A methionine at the very start of the target's chain marks one edge of this binding site. The target is cytidine deaminase from a Nitrospirota bacterium, or possibly one domain of it, and the site runs from that methionine along the first helix and across a pair of strands joined by a short loop.

Target sequence: MSELLVLIKAAQEALGFSQPRYSNFSVGVAVQTESGRVYKGSNFENPSLMMSLCAEKVAILKALSEVKEDIKKILILSQEDEYCYPCGSCRQFIYEFCPQAEIYLYSSKGIKKYTIEELLPHAFKR

Starting design, a 76-residue minibinder: PDYENMTEQQMLDRAISITSAAGLRRMQDELDAIFEDMFERMINGSPELVRFINAHFAAYDYAEAKAARLEALENQ

Modelled complex:
């Protein structure tokens, strides 16, 4: 099975573990490392939204806590029929830890592909 | 076969008709190749790509289970 299809399946599975207690908005993410290892994440919400964990951070941290490999692909989907773009804090997080990763957004409308530079242009170049 | 234009059921019917593990593995490889070609052509917003992905998942999983069973029988 193609690598991207594996990630779509994994992110769909992760969606089922989401705990969106306050927003009622479930997100599933799958990341793939250079060696092909796949890590899944879902969002976990807290009454203090600053303590909530985005699905992207969960998946990335799981991978980076287990292997010393670059993450090459990140796939994001949600319970909605629309593309789920990472929020500003997750874009900055991806820029810091996964700057070379291909970012895929999946929805019933199709698949979109981005680099982090496309999602966070001109933010902190000096 | 023209898998890109098949429905999910047409793909499943094709996989059901294949009686060898090698034939099912070839079908899986063809489905993956068609996905890669469609993805390259349809990136950035095509519901048709998503329709194919859903049909691909169903047919691929069926072929995997059937091929694995046939391969196990070949080793007896």

The binder meets the site with its second and third helices and the loop between them. All structures here are computed, and every change in binding comes from prediction, not experiment. Each candidate adds mutations to the running best, initially the starting design, and is compared with it.

What happens when the binder takes I43F and I53L? Loop residue I43 only grazes the target's I111, while I53, in the third helix, rests against the target's L5, I8 and Y106. The pair is expected to reduce affinity sharply. The candidate cannot be placed reliably, so its contacts are unknown. Leucine branches differently from isoleucine and may fit that hydrophobic patch less well, or the new ring may crowd the loop.

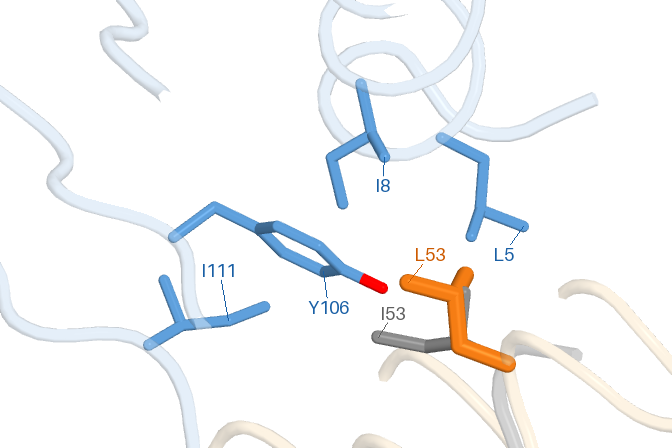
Binder mutation I53L beside target L5, I8, Y106 and I111, with the old side chain gray, the new one orange and target residues blue. Here and below, any dashes link polar atoms that lie close in one sampled model; the text counts only contacts that most of the models share.

How do two larger side chains, F39W and G45L, fare? The binder's F39, in the second helix, lies against target L4 and I111, and its G45 brushes the target's Y83 and K109 to I111. The result is a large predicted loss, with no dependable pose. Tryptophan may be too bulky here, and leucine may obstruct a close backbone approach that glycine allows.

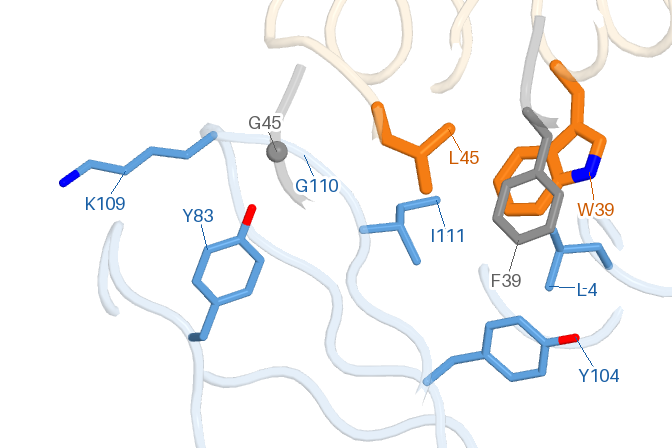
Binder mutations F39W and G45L near target L4, Y83, Y104 and K109 to I111.

What about F39Y together with F57M? The first adds a hydroxyl to the ring touching target L4 and I111. The second replaces a third-helix ring that covers target M1, I8 and K9. This candidate is a poorer predicted binder. Y39 keeps L4 but trades I111 for the target's Y104, and M57 only skims the target's first helix. Either change could leave hydrophobic surface less well covered.

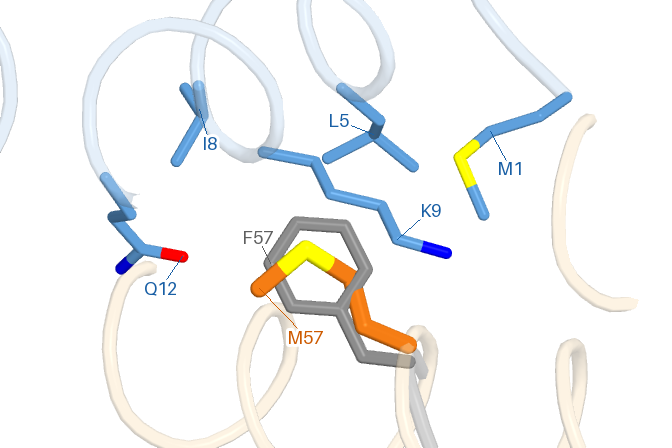
Binder mutation F57M beside target M1, L5, I8, K9 and Q12.

Suppose the binder carries D32L and Y60I: which way does the prediction move? D32 hydrogen-bonds to the backbone of target M1 and S2, Y60 does so to that of M1, and both lie against M1. Predicted affinity decreases steeply, and the binding pose is uncertain. Neither new side chain can form hydrogen bonds, which may leave the start of the target's chain without polar partners.

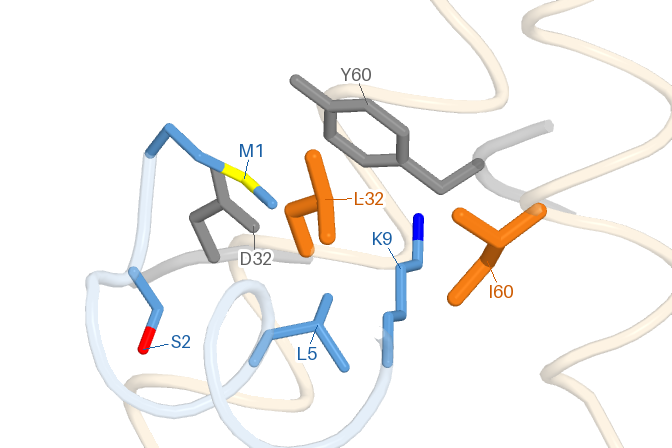
Binder mutations D32L and Y60I near target M1, S2, L5 and K9.

What comes of two smaller side chains, F39V and V50A? The binder's F39 spans target L4 and I111, and its V50, in the third helix, sits against target Y106, S107, S108 and G110. The answer is a predicted loss. V39 reaches only L4, and A50 only S108. The binder's I53 picks up I111, but its P47 leaves the target's K109. The shorter side chains probably leave gaps.

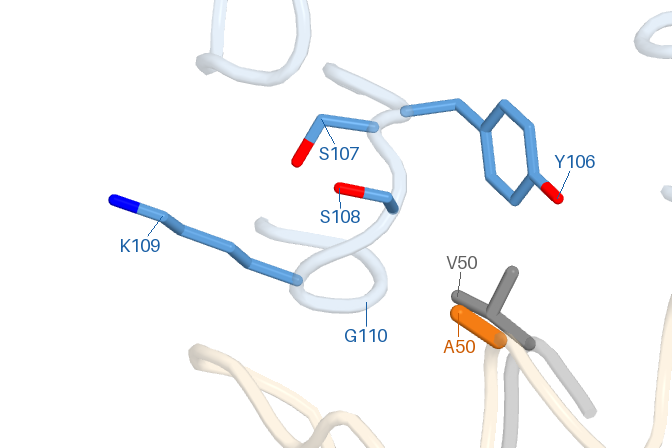
Binder mutation V50A beside target residues Y106 to G110.

How does the binder respond to N44L and F57Y? Its N44 makes a backbone-to-backbone hydrogen bond with target I111, and F57 covers target M1, I8 and K9. The candidate is a much poorer predicted binder, without a trustworthy pose. The tyrosine hydroxyl may be hard to accommodate, or leucine may alter the loop's shape.

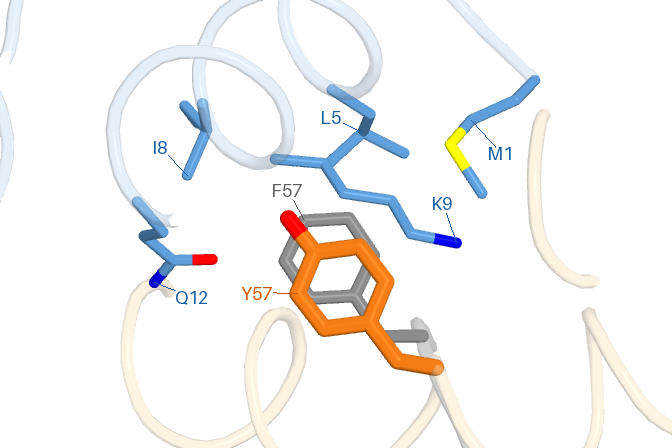
Binder mutation F57Y beside target M1, L5, I8, K9 and Q12.

Where do P47V and D61E lead? P47, at the start of the binder's third helix, touches target K109, and D61, farther along, forms a salt bridge with target K9. Together they are expected to reduce affinity. V47 still touches K109 and E61 keeps the salt bridge, so the contacts do not explain the result.

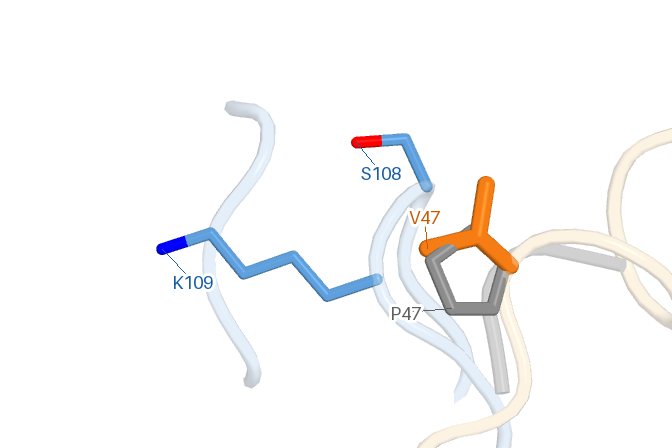
Binder mutation P47V beside target S108 and K109.

What is the effect of I43L with Y60F? The binder's I43 is in faint contact with target I111, and Y60 both touches target M1 and hydrogen-bonds to its backbone. Predicted affinity is essentially unchanged, and the running best stays. L43 leans on the target's K113, while F60 keeps the M1 contact without the hydrogen bond. That bond may be dispensable, unless the new K113 contact offsets its loss.

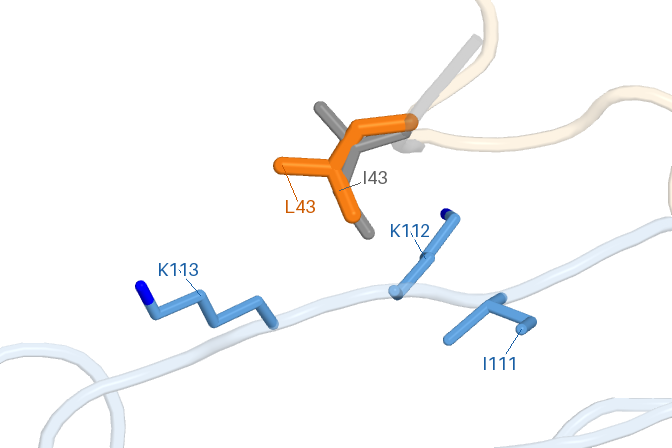
Binder mutation I43L beside target I111, K112 and K113.

And if the mutations are E36D and N44Y? E36, in the binder's second helix, hydrogen-bonds to target S2, and N44 pairs through its backbone with target I111. There is no clear predicted gain or loss, so neither is kept. D36 now scarcely reaches S2, and Y44 only brushes I111. This suggests that the two hydrogen bonds contribute little or are compensated.

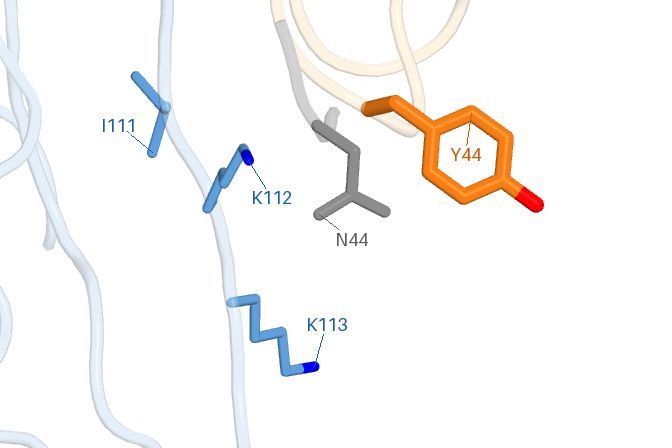
Binder mutation N44Y beside target I111, K112 and K113.

What do L49Q and N54D do to the binder's third helix? L49 rests on target I111, and N54 lightly touches target Y106. A large predicted loss follows, and no pose can be trusted. Glutamine would put a polar amide against a hydrophobic side chain, and aspartate a charge near an aromatic ring. Either might be costly.

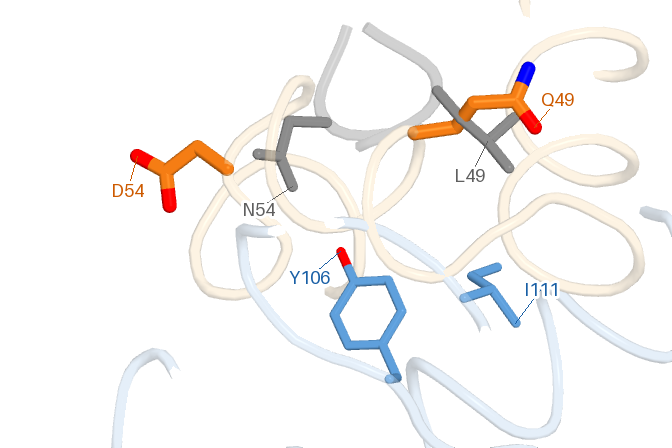
Binder mutations L49Q and N54D, overlaid on the running best's pose, near target Y106 and I111.

How does the pairing of F57H and D61Y turn out? Both binder positions face target K9, with F57 lying against it as well as M1 and I8, and D61 pairing with its charge. Predicted affinity decreases greatly, and the placement is unresolved. Histidine is smaller and more polar than phenylalanine, and tyrosine cannot form the salt bridge, so both may contribute.

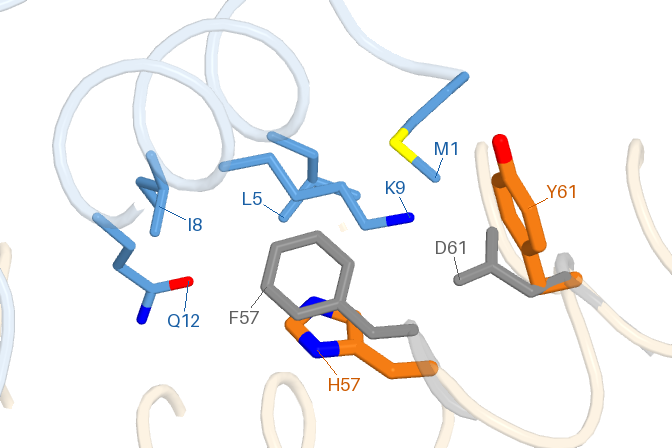
Binder mutations F57H and D61Y, overlaid on the running best's pose, near target M1, L5, I8, K9 and Q12.

What follows from F35V and D61F? F35, in the binder's second helix, nestles against target S2, L4 and L5, while D61 is the partner of target K9. These mutations are expected to reduce affinity substantially, and they yield no reliable complex. Valine probably covers less of the leucines, and phenylalanine offers the lysine no countercharge.

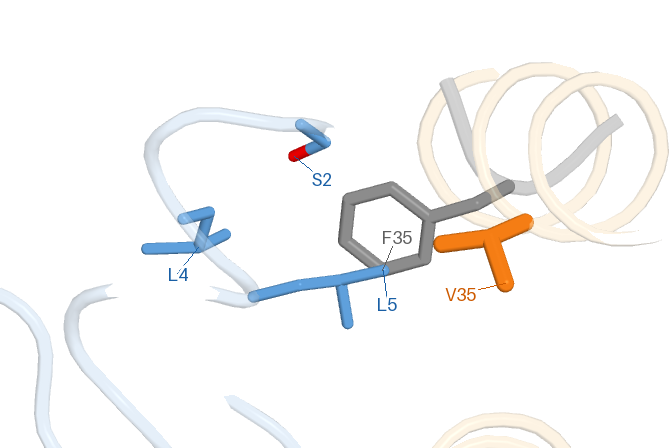
Binder mutation F35V beside target S2, L4 and L5.

What about changing two of the binder's rings with F35Y and F57G? F35 contacts target S2, L4 and L5, and F57 contacts target M1, I8 and K9. This is a far poorer predicted binder whose pose remains in doubt. Glycine removes a whole side chain and tends to destabilize helices, and the added hydroxyl at 35 may also fit badly.

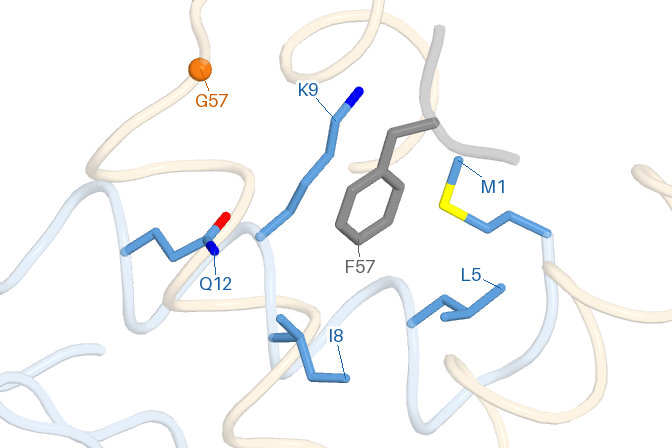
Binder mutation F57G, overlaid on the running best's pose, near target M1, L5, I8, K9 and Q12.

How do two glutamates, G23E and P47E, change things? G23, in the binder's second helix, has no lasting contact with the target, and P47 touches target K109. Predicted affinity increases, and this candidate becomes the running best, with both mutations carried forward. E23 stays clear of the target, E47 lies against K109, and the binder's H56 gains contact with target M1. No salt bridge to K109 appears, but a nearby negative charge may suit the lysine, which valine at 47 could not offer. Replacing glycine may also steady the second helix, so credit cannot be assigned.

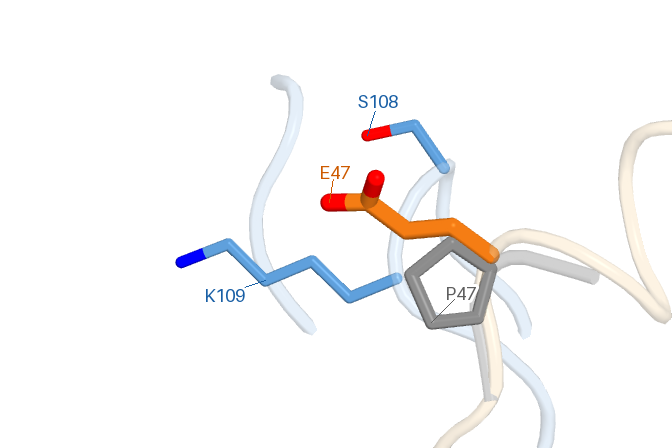
Binder mutation P47E beside target S108 and K109.

What do I43M and S46R bring to the binder's loop? In the running best, I43 leans on target K113, and S46 shares a backbone hydrogen bond with target K109. The outcome is a heavy predicted loss with no well-defined pose. Arginine would bring bulk and positive charge near that lysine, though the flexible methionine could also be responsible.

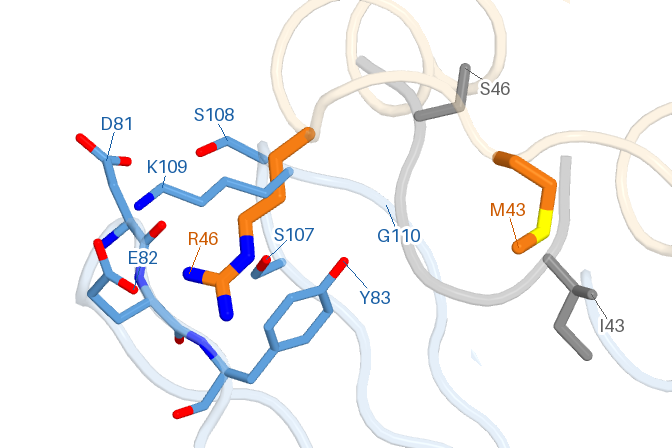
Binder mutations S46R and I43M, overlaid on the running best's pose, near target D81 to Y83 and S107 to G110.

Which way do I43V and F57R move the prediction? The binder's I43 touches target K113, and its F57 now covers target L5 along with M1, I8 and K9. Predicted affinity decreases markedly, and the contacts cannot be read reliably. Arginine would place a positive charge on a largely hydrophobic patch beside K9. That seems a likelier cause than trimming isoleucine to valine, although the two are not separated.

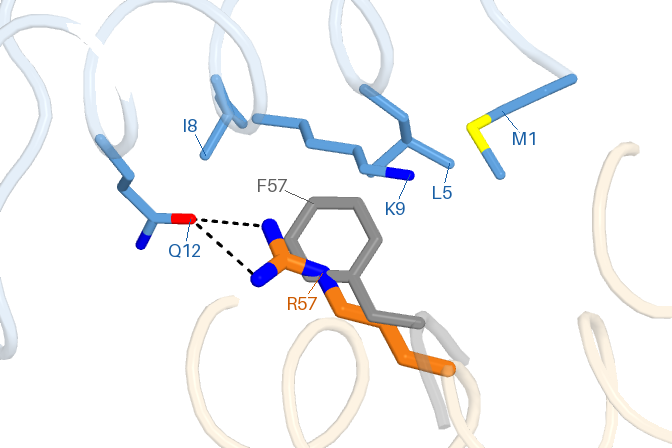
Binder mutation F57R beside target M1, L5, I8, K9 and Q12.

What happens with F39L and Y60F? The binder's F39 currently touches target L4, Y104 and I111, and Y60 rests against target M1 and hydrogen-bonds to its backbone. The pair is expected to enhance affinity, and both mutations enter the new running best. L39 keeps L4 and I111 while releasing Y104, F60 stays against M1 without the hydrogen bond, and the binder's D32 settles closer to target S2. Leucine may fit between L4 and I111 more comfortably than a ring, while still bridging them as valine does not. Y60F was neutral alongside I43L, which hints that F39L matters more but does not prove it.

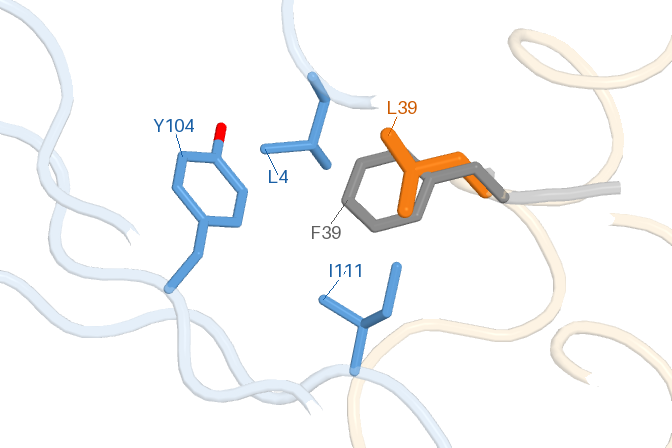
Binder mutation F39L beside target L4, Y104 and I111.

How do the beta-branched replacements L39V and F57I fare? The binder's L39 bridges target L4 and I111, and F57 spreads over target M1, L5, I8 and K9. The candidate is a much poorer predicted binder. V39 retains only L4, I57 retains only K9, and the binder's H56 loses M1. The binder's N44 gains a hydrogen bond to the backbone of target K113, and its I53 regains target I8 and Y106, but these apparently cannot make up for the hydrophobic coverage lost.

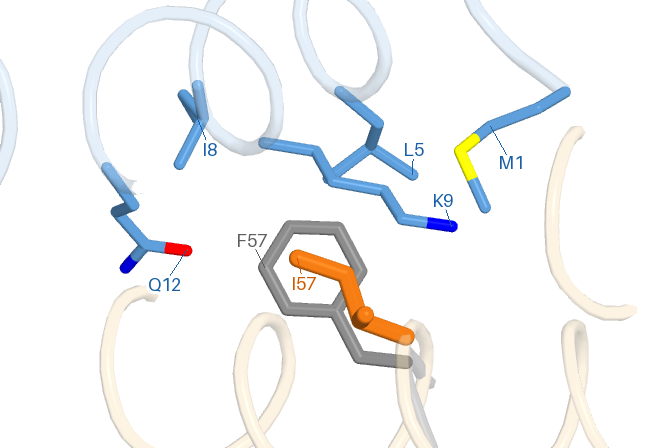
Binder mutation F57I beside target M1, L5, I8, K9 and Q12.

What is the result of I43E with F57N? The binder's I43 now lies against target I111 and K113, and F57 against target M1, L5, I8 and K9. It is a large predicted loss, with no credible pose. Glutamate might complement K113 but would make a poor neighbor for I111, and the small, polar asparagine probably cannot cover what the ring does.

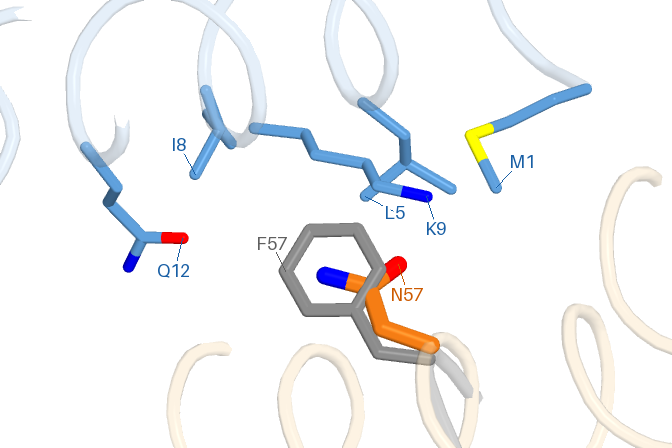
Binder mutation F57N beside target M1, L5, I8, K9 and Q12.

The best design overall carries G23E, F39L, P47E and Y60F. It is a far better predicted binder than the starting design, and its interface is modelled with confidence.

Final sequence: PDYENMTEQQMLDRAISITSAAELRRMQDELDAIFEDMLERMINGSEELVRFINAHFAAFDYAEAKAARLEALENQ

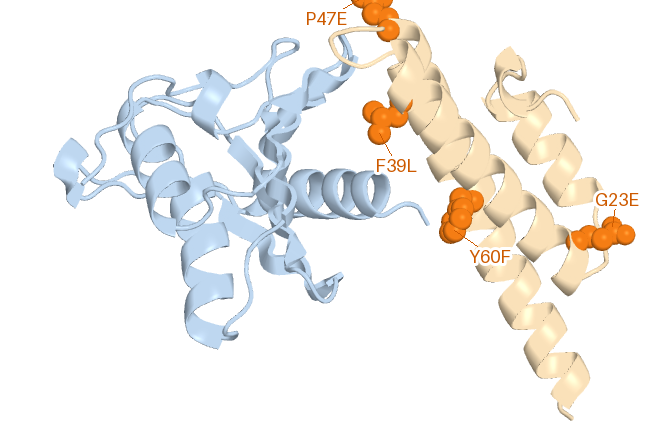
The whole final complex, with the target pale blue, the binder pale orange and side chains that differ from the start shown as orange spheres.

So what does this target want? Because the mutations came in pairs, the preferences at single positions are inferences. The predictions favor close hydrophobic coverage of the target's M1, L4, L5, I8 and I111. On the binder, that means phenylalanine at 57, where every replacement accompanies a predicted loss, and phenylalanine at 35. Position 39 does best with leucine, while candidates with valine, tyrosine or tryptophan there fall behind. The binder's I43, L49, V50 and I53 complete the nonpolar surface, and the ring at 60 appears not to need its hydroxyl.

Around this core, the predictions favor acidic binder residues: D32 at the backbone of target M1 and S2, D61 opposite target K9, and E47 beside target K109. They also favor keeping the binder's loop from 44 to 46 close enough for backbone hydrogen bonds with target I111 and K109, with small residues at 45 and 46. Positions 36 and 44 seem more tolerant. The changes they argue against are shrinking the core side chains or making them polar, removing the charge at 32 or 61, and placing arginine near the target's lysines.